Residue replacements in a minibinder against a bacterial VOC domain-containing protein

The target is a bacterial VOC domain-containing protein, modelled with this sequence: MKITATVAQLRTTDLEGSIHFYTQRLGMTLAFRHQDFYAGIDTGGGTFHLKHTDEADPSVAYVRDAGHFHLYLQTDDAAALAAAFARRGVDIVEDVHETPWATREFVVEDDQGHTLYFGEPLRASP

The starting design is a 93-residue minibinder: GRPPTEAQLPALGPKATLVNREARDRTNEYFGQEPGPDVEYLFQASADFDGDELSMTMDVTRTVDDESSDYVVDIEADLSDDEPVIESWSIRQ

In silico complex, binder last:
Amino acid sequence: MKITATVAQLRTTDLEGSIHFYTQRLGMTLAFRHQDFYAGIDTGGGTFHLKHTDEADPSVAYVRDAGHFHLYLQTDDAAALAAAFARRGVDIVEDVHETPWATREFVVEDDQGHTLYFGEPLRASP
Amino acid sequence: GRPPTEAQLPALGPKATLVNREARDRTNEYFGQEPGPDVEYLFQASADFDGDELSMTMDVTRTVDDESSDYVVDIEADLSDDEPVIESWSIRQ
């Protein structure tokens, strides 16, 4: 027996706007939308869900202000991805930089203010 | 039909995503071209759940050398097993 999948859920007060952000600005796929209250986003590497709520999720400000993240998204080319996002008007709140633990990272806020980290591993096993 | 409750949607999501991925693969096969420098696809799907049945409408924008065409793919799928089964796939313009 095993866990066969993991799915994160983000909340949004504007489902259509969040779908637009993830698909049109970040280039991800809308795998399904159920009416105006639930959607699945396919990043290519995995999936997460969007759920409509009437009120803003209090975790958004807490995560942003405390320096945490809602999602960490691994990429094979952080610089190219950040450049593409910037051209599409994405709010890049931390520019591409290298970390002491051998990743290249940048940080994005989505339309709701969710903090998204994008990270490229810089070192492969010998 | 029998629409899902809010609580059911997280459980239905993984199966709907599998259906969507297969439907995108069939669309690539229909056109004979994978996404690449010459051909881009934009897929956006809506799902209607009725018990173990899924009706999916996938809007497809296919761009070839900066010229775009729009299509709609209609999918019916059975979600009763762990691996969903597409029962029909059809495309219209």

Every structure and binding outcome here is a prediction drawn from models of the complex, not a measurement.

The first step applies R21L+F43M to the starting design, the initial incumbent. Arg21, in the binder's first helix, forms a salt bridge with target Asp42, while Phe43, in its first strand, grazes target Thr29 and Leu30. The result is a large predicted loss. The variant cannot be placed on the target with confidence, so its contacts are unknown. Leucine cannot pair with a carboxylate, which may matter, but the methionine could also be responsible.

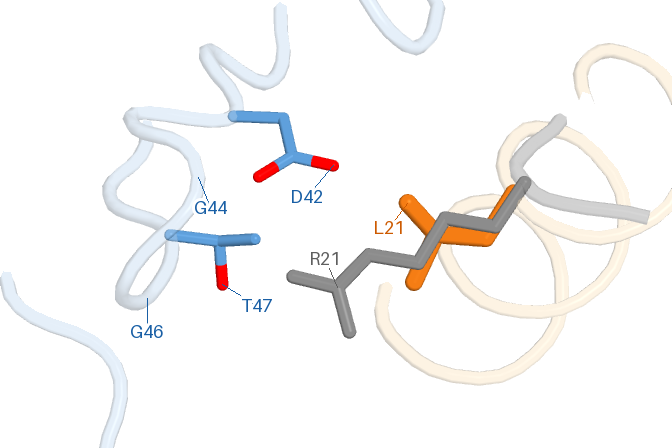
R21L, with the variant laid onto the earlier pose, near target Asp42 and Thr47; the old side chain is gray, the new one orange and the target's residues blue. Each close-up shows one of several predicted models, with close polar atoms joined by dashes; the text counts only contacts that most of the models share.

Next comes L9F+A47S. Helix residue Leu9 rests against the target's His34, Phe37 and Tyr38, and strand residue Ala47 hydrogen-bonds through its backbone to target Arg33 and His34. The predicted effect is strongly negative. Phe9 misses Phe37, and although Ser47 still bonds to Arg33, binder Ala45 no longer does. A rigid ring may fit the aromatic patch less well than leucine, or the serine may disturb the pairing between binder and target strands.

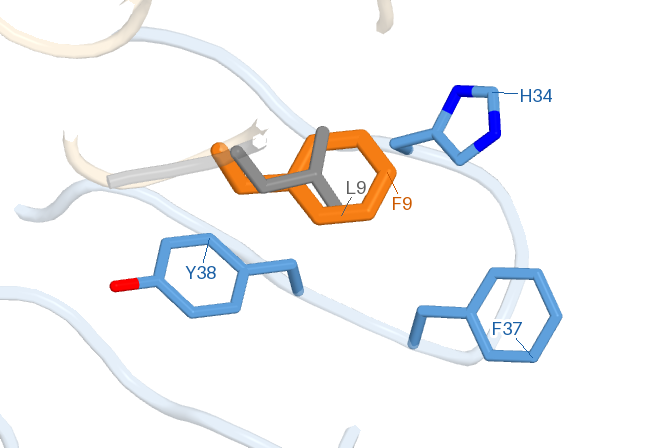
L9F beside target His34, Phe37 and Tyr38.

In P14L+D81G, helix residue Pro14 only brushes target Val7 and His49, and loop residue Asp81 has no lasting contact with the target. This brings a predicted gain, and the variant becomes the incumbent. Leu14 packs against Val7, while Gly81 stays out of the interface and Ala47 gives up its bond to target His34. A longer aliphatic side chain reaching a hydrophobic partner is a plausible reason, though an indirect contribution from the glycine cannot be excluded.

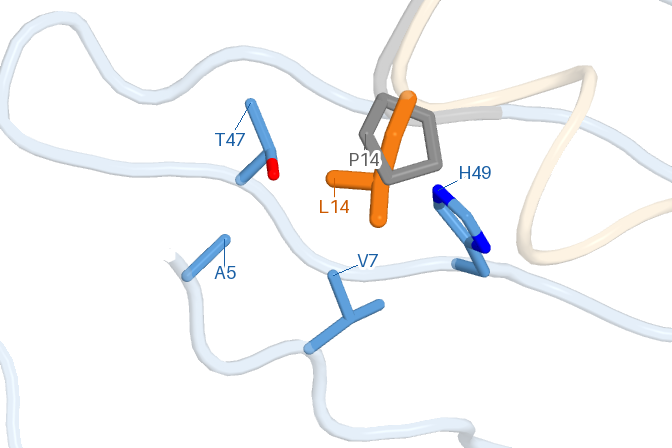
P14L near target Ala5, Val7, Thr47 and His49.

A47H+M56L alters Ala47, backbone-bonded to target Arg33, and Met56, which lightly touches target Ala31 and Phe32 from the binder's second strand. A large predicted loss follows. His47 makes new contacts along target Ala31 to Arg33, but Leu56 is out of contact and binder Ala45 loses its backbone bonds to Leu30 and Arg33. The bulky imidazole appears to win local contacts at the expense of strand pairing.

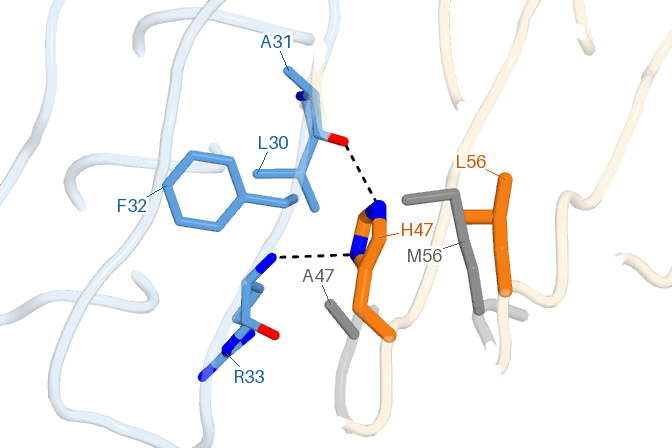
A47H+M56L along target Leu30 to Arg33.

The step A16N+R24Q concerns the binder's helix, where Ala16 lies against target Phe32 and Arg24 both packs on Thr29 and forms a salt bridge with Asp42. Its predicted effect is sharply negative. Asn16 still meets Phe32, but Gln24 makes no bridge and hardly reaches Thr29. Removing the charge and setting a polar amide against an aromatic ring are both plausible costs.

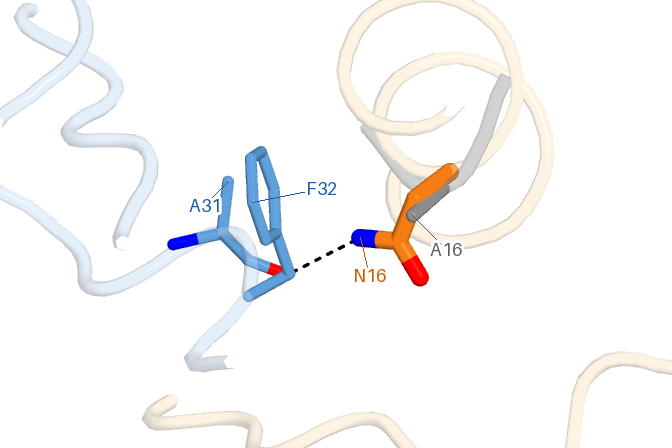
A16N beside target Ala31 and Phe32.

P10M+R21H replaces Pro10, which sits on target Tyr38, and Arg21, a partner of target Asp42. The pair gives a large predicted loss. Met10 contacts His49 instead of Tyr38, and His21 offers Asp42 only a hydrogen bond. Histidine is mostly uncharged at neutral pH, so it is probably a poor substitute for arginine, and the departure from Tyr38 may add to the cost.

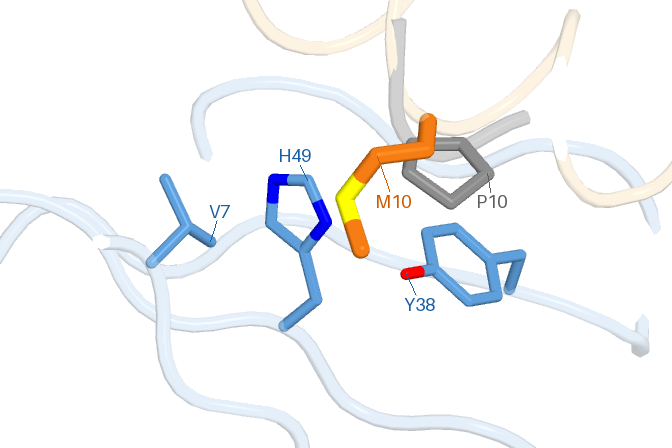
P10M among target Val7, Tyr38 and His49.

In the incumbent, Glu6 touches target Phe37 and forms a salt bridge with Lys51, and Ala16 contacts target Phe32. With E6Y+A16G, the predicted effect is strongly negative. Tyr6 keeps the Phe37 contact without the bridge, and Gly16 leaves Phe32. Lost charge pairing, lost packing and glycine's tendency to loosen a helix could each contribute.

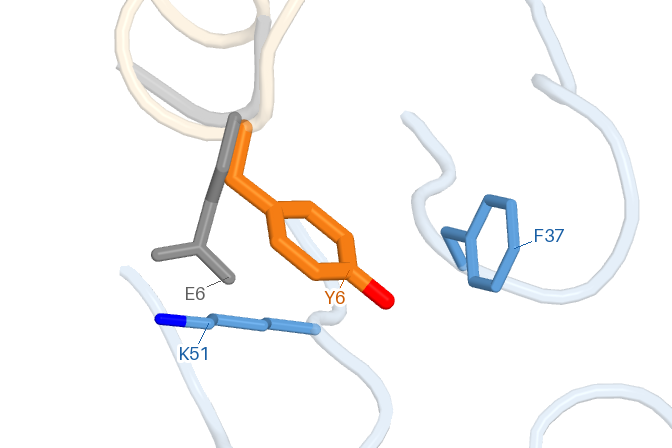
E6Y beside target Phe37 and Lys51.

A47T+M56F returns to Ala47, paired with target Arg33, and Met56, at the fringe of target Ala31 and Phe32. The predicted loss is large. Thr47 packs against Phe32 and bonds to the Arg33 backbone, while Phe56 finds no steady partner. The binder's hydrogen bonds from Ala45 to target Leu30 and from Asn20 to target Ala31 disappear. Threonine generally suits strands, so crowding seems a likelier problem than backbone preference.

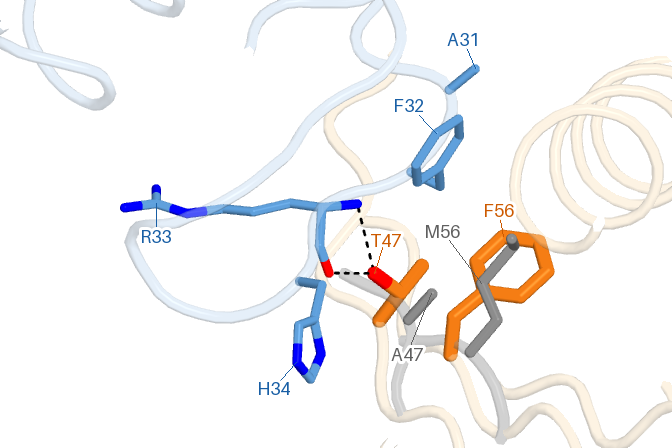
A47T+M56F along target Ala31 to His34.

F43L+A47H combines changes at Phe43, in slight contact with target Thr29 and Leu30, and Ala47, bonded to target Arg33. The predicted effect is heavily negative. Leu43 has no stable contact, His47 only skims Arg33, and Ala45 again loses target Leu30. Serine, threonine and histidine at position 47 all coincide with disrupted pairing at Ala45, suggesting little room beyond a methyl group, although none is tested alone.

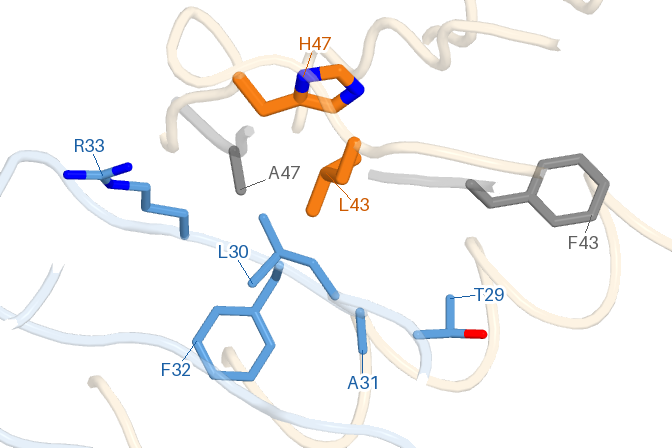
F43L+A47H along target Thr29 to Arg33.

Q44L+S46N changes the same binder strand, where Gln44 packs against target Leu30 and Ser46 grazes target Arg33. The outcome is a predicted gain, and both replacements join the incumbent. Leu44 keeps Leu30 and also reaches Thr23 on a target helix, while binder Phe43 acquires a backbone hydrogen bond to Leu30. Asn46 remains marginal. Nonpolar packing that steadies the paired strands is the likely explanation, though the leucine's share is not isolated.

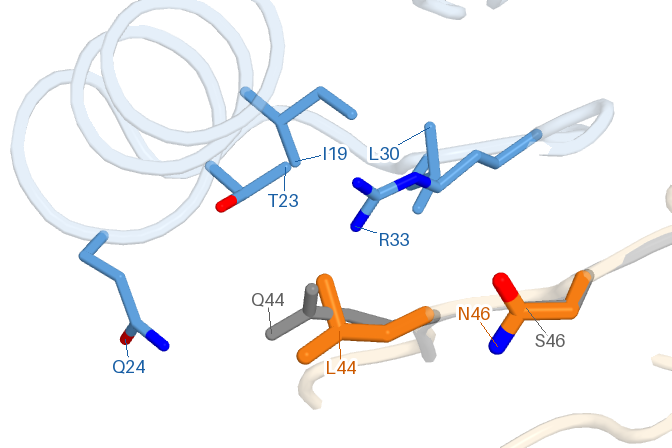
Q44L+S46N near target Ile19, Thr23, Gln24, Leu30 and Arg33.

P10T+A16Y replaces two compact helix residues, Pro10 on target Tyr38 and Ala16 on target Phe32. A large predicted loss results. No reliable pose emerges, so there are no contacts to explain it. Tyrosine may be too big for the space alanine occupies, and threonine may not reproduce the fit of proline's ring against Tyr38.

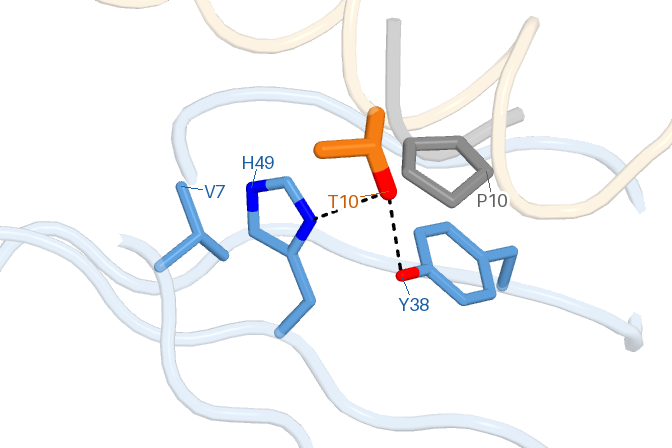
P10T near target Val7, Tyr38 and His49.

Pro4, in a binder loop, and Phe49, on the first strand, both press against target His34. For P4T+F49T the predicted effect is strongly negative. Neither threonine holds a contact with the target, and new packing between binder Asn46 and target Arg33 does not compensate. The original rings probably cover the imidazole in a way that small polar side chains cannot.

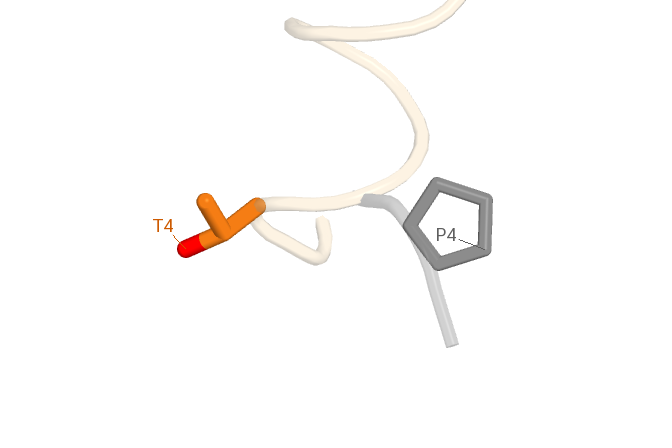
P4T, with the old binder laid onto the new pose and no target residue close enough to be drawn.

L9K+G13F changes Leu9, on the target's His34, Phe37 and Tyr38, and Gly13, a helix residue just touching target Phe32 and His49. This step carries a large predicted loss. Phe13 packs against Phe32, His34 and Tyr38, but Lys9 disengages, binder Pro4 and Pro10 lose their packing, and Glu6 loses its bridge to target Lys51. The new ring may wedge the helix away, and lysine is a poor replacement for leucine's nonpolar surface.

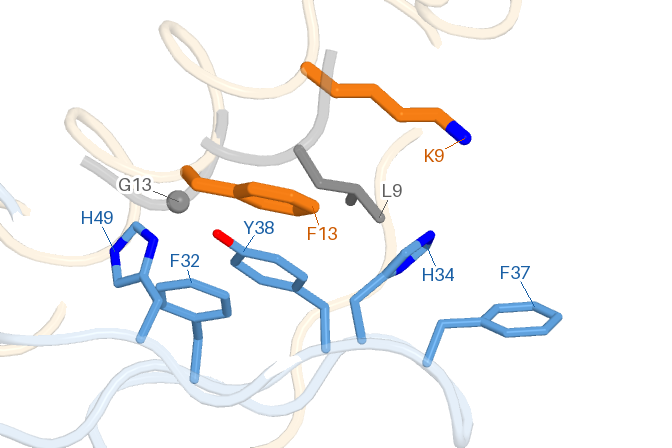
L9K+G13F among target Phe32, His34, Phe37, Tyr38 and His49.

With N46E+F49Q, the residues replaced are Asn46, which skirts target Arg33, and Phe49, which lies on target His34. The predicted effect is negative and large. Glu46 forms no salt bridge with Arg33 despite the opposite charge, and Gln49 leaves His34. The missing aromatic contact is the most evident cost.

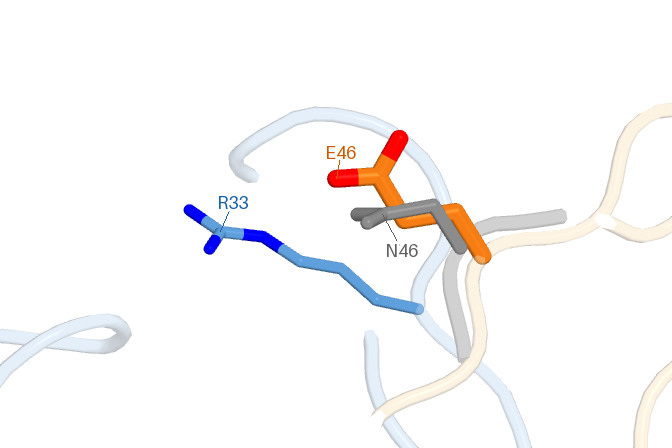
N46E beside target Arg33.

A16V+T17A alters helix neighbours, Ala16 against target Phe32 and Thr17 against target Ala31. It produces a large predicted loss. Val16 still packs on Phe32, whereas Ala17 loses Ala31 and only brushes Thr47. These modest changes do not fully explain the size of the effect. Valine's branching is unfavorable in helices, and the losses with asparagine, glycine and tyrosine also fit a preference for alanine at position 16.

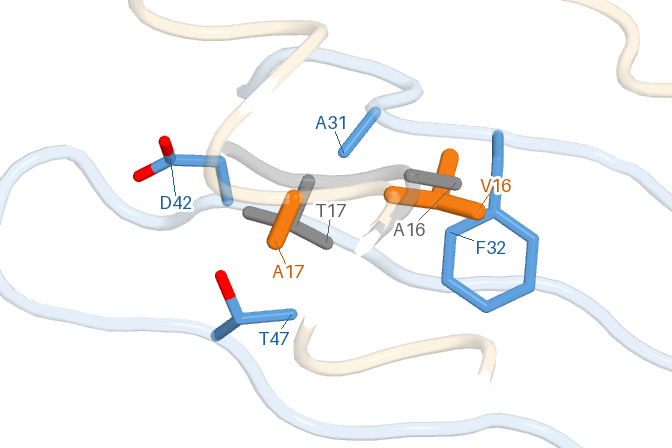
A16V+T17A near target Ala31, Phe32, Asp42 and Thr47.

A45E+F49S replaces Ala45, whose backbone bonds to target Leu30 and Arg33, and Phe49, in contact with target His34. The predicted effect is severely negative. Neither new residue stays on the target, and binder Phe43, Asn20 and Arg24 lose their polar links to Leu30, Ala31 and Asp42, respectively. Such widespread change suggests that glutamate is not accommodated in the paired strand, while serine, like threonine and glutamine, leaves His34 without a partner at position 49.

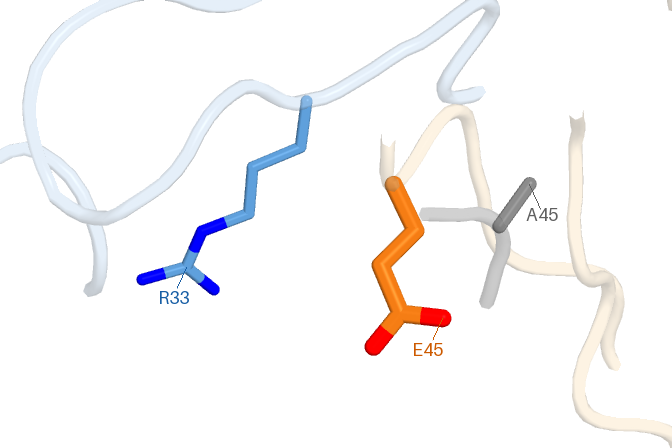
A45E near target Arg33, with the old binder laid onto the new pose.

R21H+R24I replaces both arginines that bridge to target Asp42, of which Arg24 also packs on Thr29. There is a predicted loss. His21 hydrogen-bonds to Asp42, Ile24 scarcely meets Thr29, and binder Asn20 loses its bond to target Ala31. Lost charge pairing is the likely cause. The contacts do not explain why the penalty is milder than in earlier steps that removed only one arginine, though the incumbent and accompanying replacements differ.

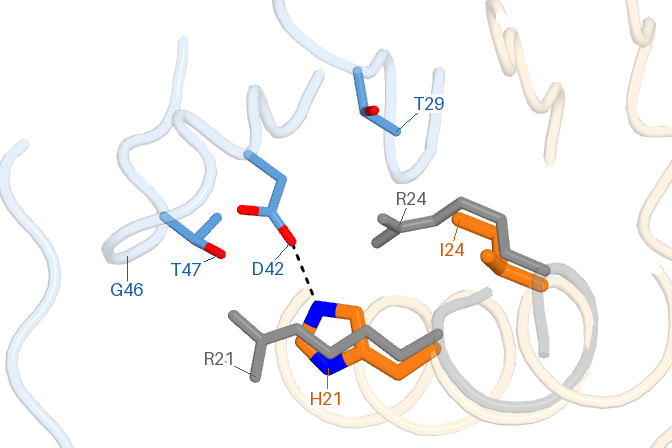
R21H+R24I near target Thr29, Asp42 and Thr47.

L44R+N46H revisits Leu44, packed against target Thr23 and Leu30, and Asn46, at the edge of target Arg33. The predicted effect is negative. His46 now packs on Arg33, but Arg44, like the original glutamine, contacts Leu30 without Thr23. This is consistent with a preference for a nonpolar side chain spanning both, although position 46 changes in each comparison.

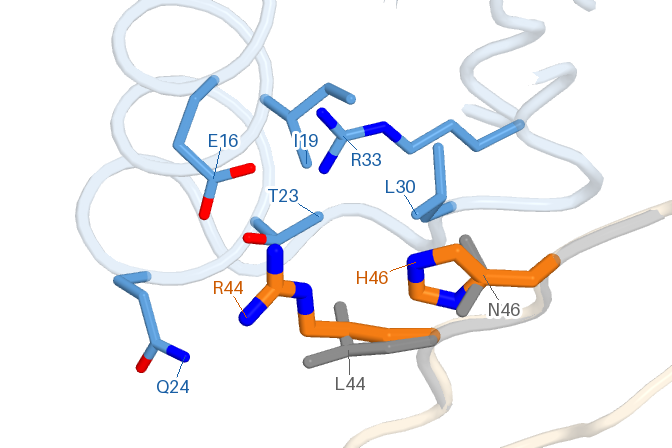
L44R+N46H near target Glu16, Ile19, Thr23, Leu30 and Arg33.

L9F+R24F changes Leu9, on target His34, Phe37 and Tyr38, and Arg24, on target Thr29 and Asp42. The step ends in a large predicted loss. Phe9 again misses Phe37, binder Pro10 leaves Tyr38, and Phe24 makes no lasting contact. Leucine seems to fit the aromatic patch better, and phenylalanine, like glutamine and isoleucine, cannot supply the charge at position 24.

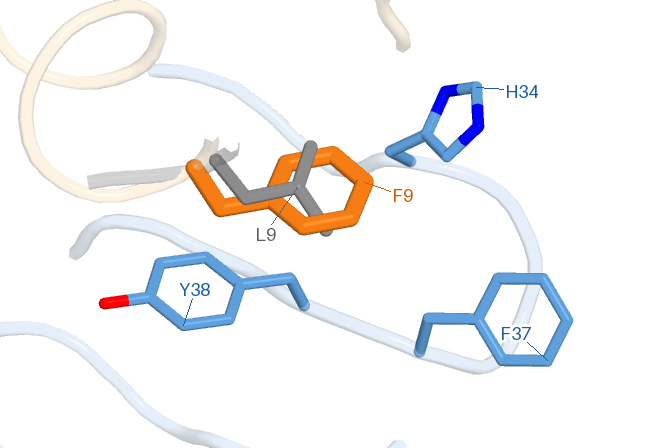
L9F against target His34, Phe37 and Tyr38.

The best design overall carries P14L+Q44L+S46N+D81G. It shows a large predicted gain over the start and has a confidently modelled interface.

Its sequence is: GRPPTEAQLPALGLKATLVNREARDRTNEYFGQEPGPDVEYLFLANADFDGDELSMTMDVTRTVDDESSDYVVDIEADLSGDEPVIESWSIRQ

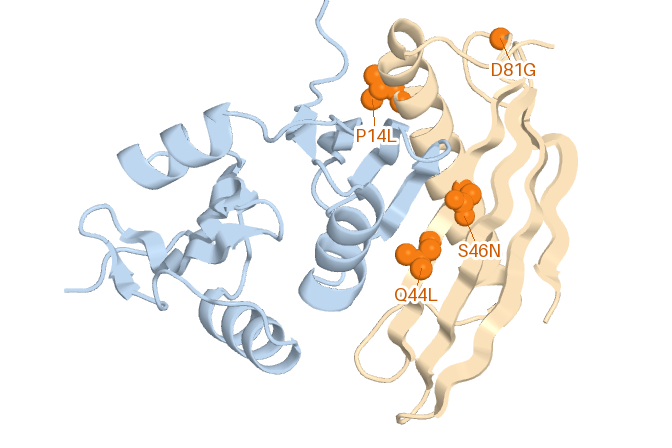
The whole final complex, with the target pale blue, the binder pale orange and the side chains that differ from the start as orange spheres.

The predictions favor a binder that lays a strand along the target's Leu30 to Arg33, with backbone hydrogen bonds from positions 43, 45 and 47 and small alanines at 45 and 47. Beside it, the helix does best with Ala16 against target Phe32, Thr17 and Asn20 at target Ala31, and glycine at 13. Charges are favored where they have partners: Arg21 and Arg24 for target Asp42, and Glu6 for target Lys51. The target's His34, Phe37 and Tyr38 call for closely fitted nonpolar groups, supplied by Pro4, Leu9, Pro10 and Phe49. Both predicted gains include a leucine that extends packing, at 14 toward target Val7 and at 44 toward target Thr23 and Leu30.

Because the replacements come in pairs, these individual preferences remain inferences. Together, the predictions argue against added bulk at positions 13, 16, 45 and 47, against removing the salt bridges, and against polar side chains at 9 and 49. They also disfavor new side-chain contacts that come at the cost of backbone pairing.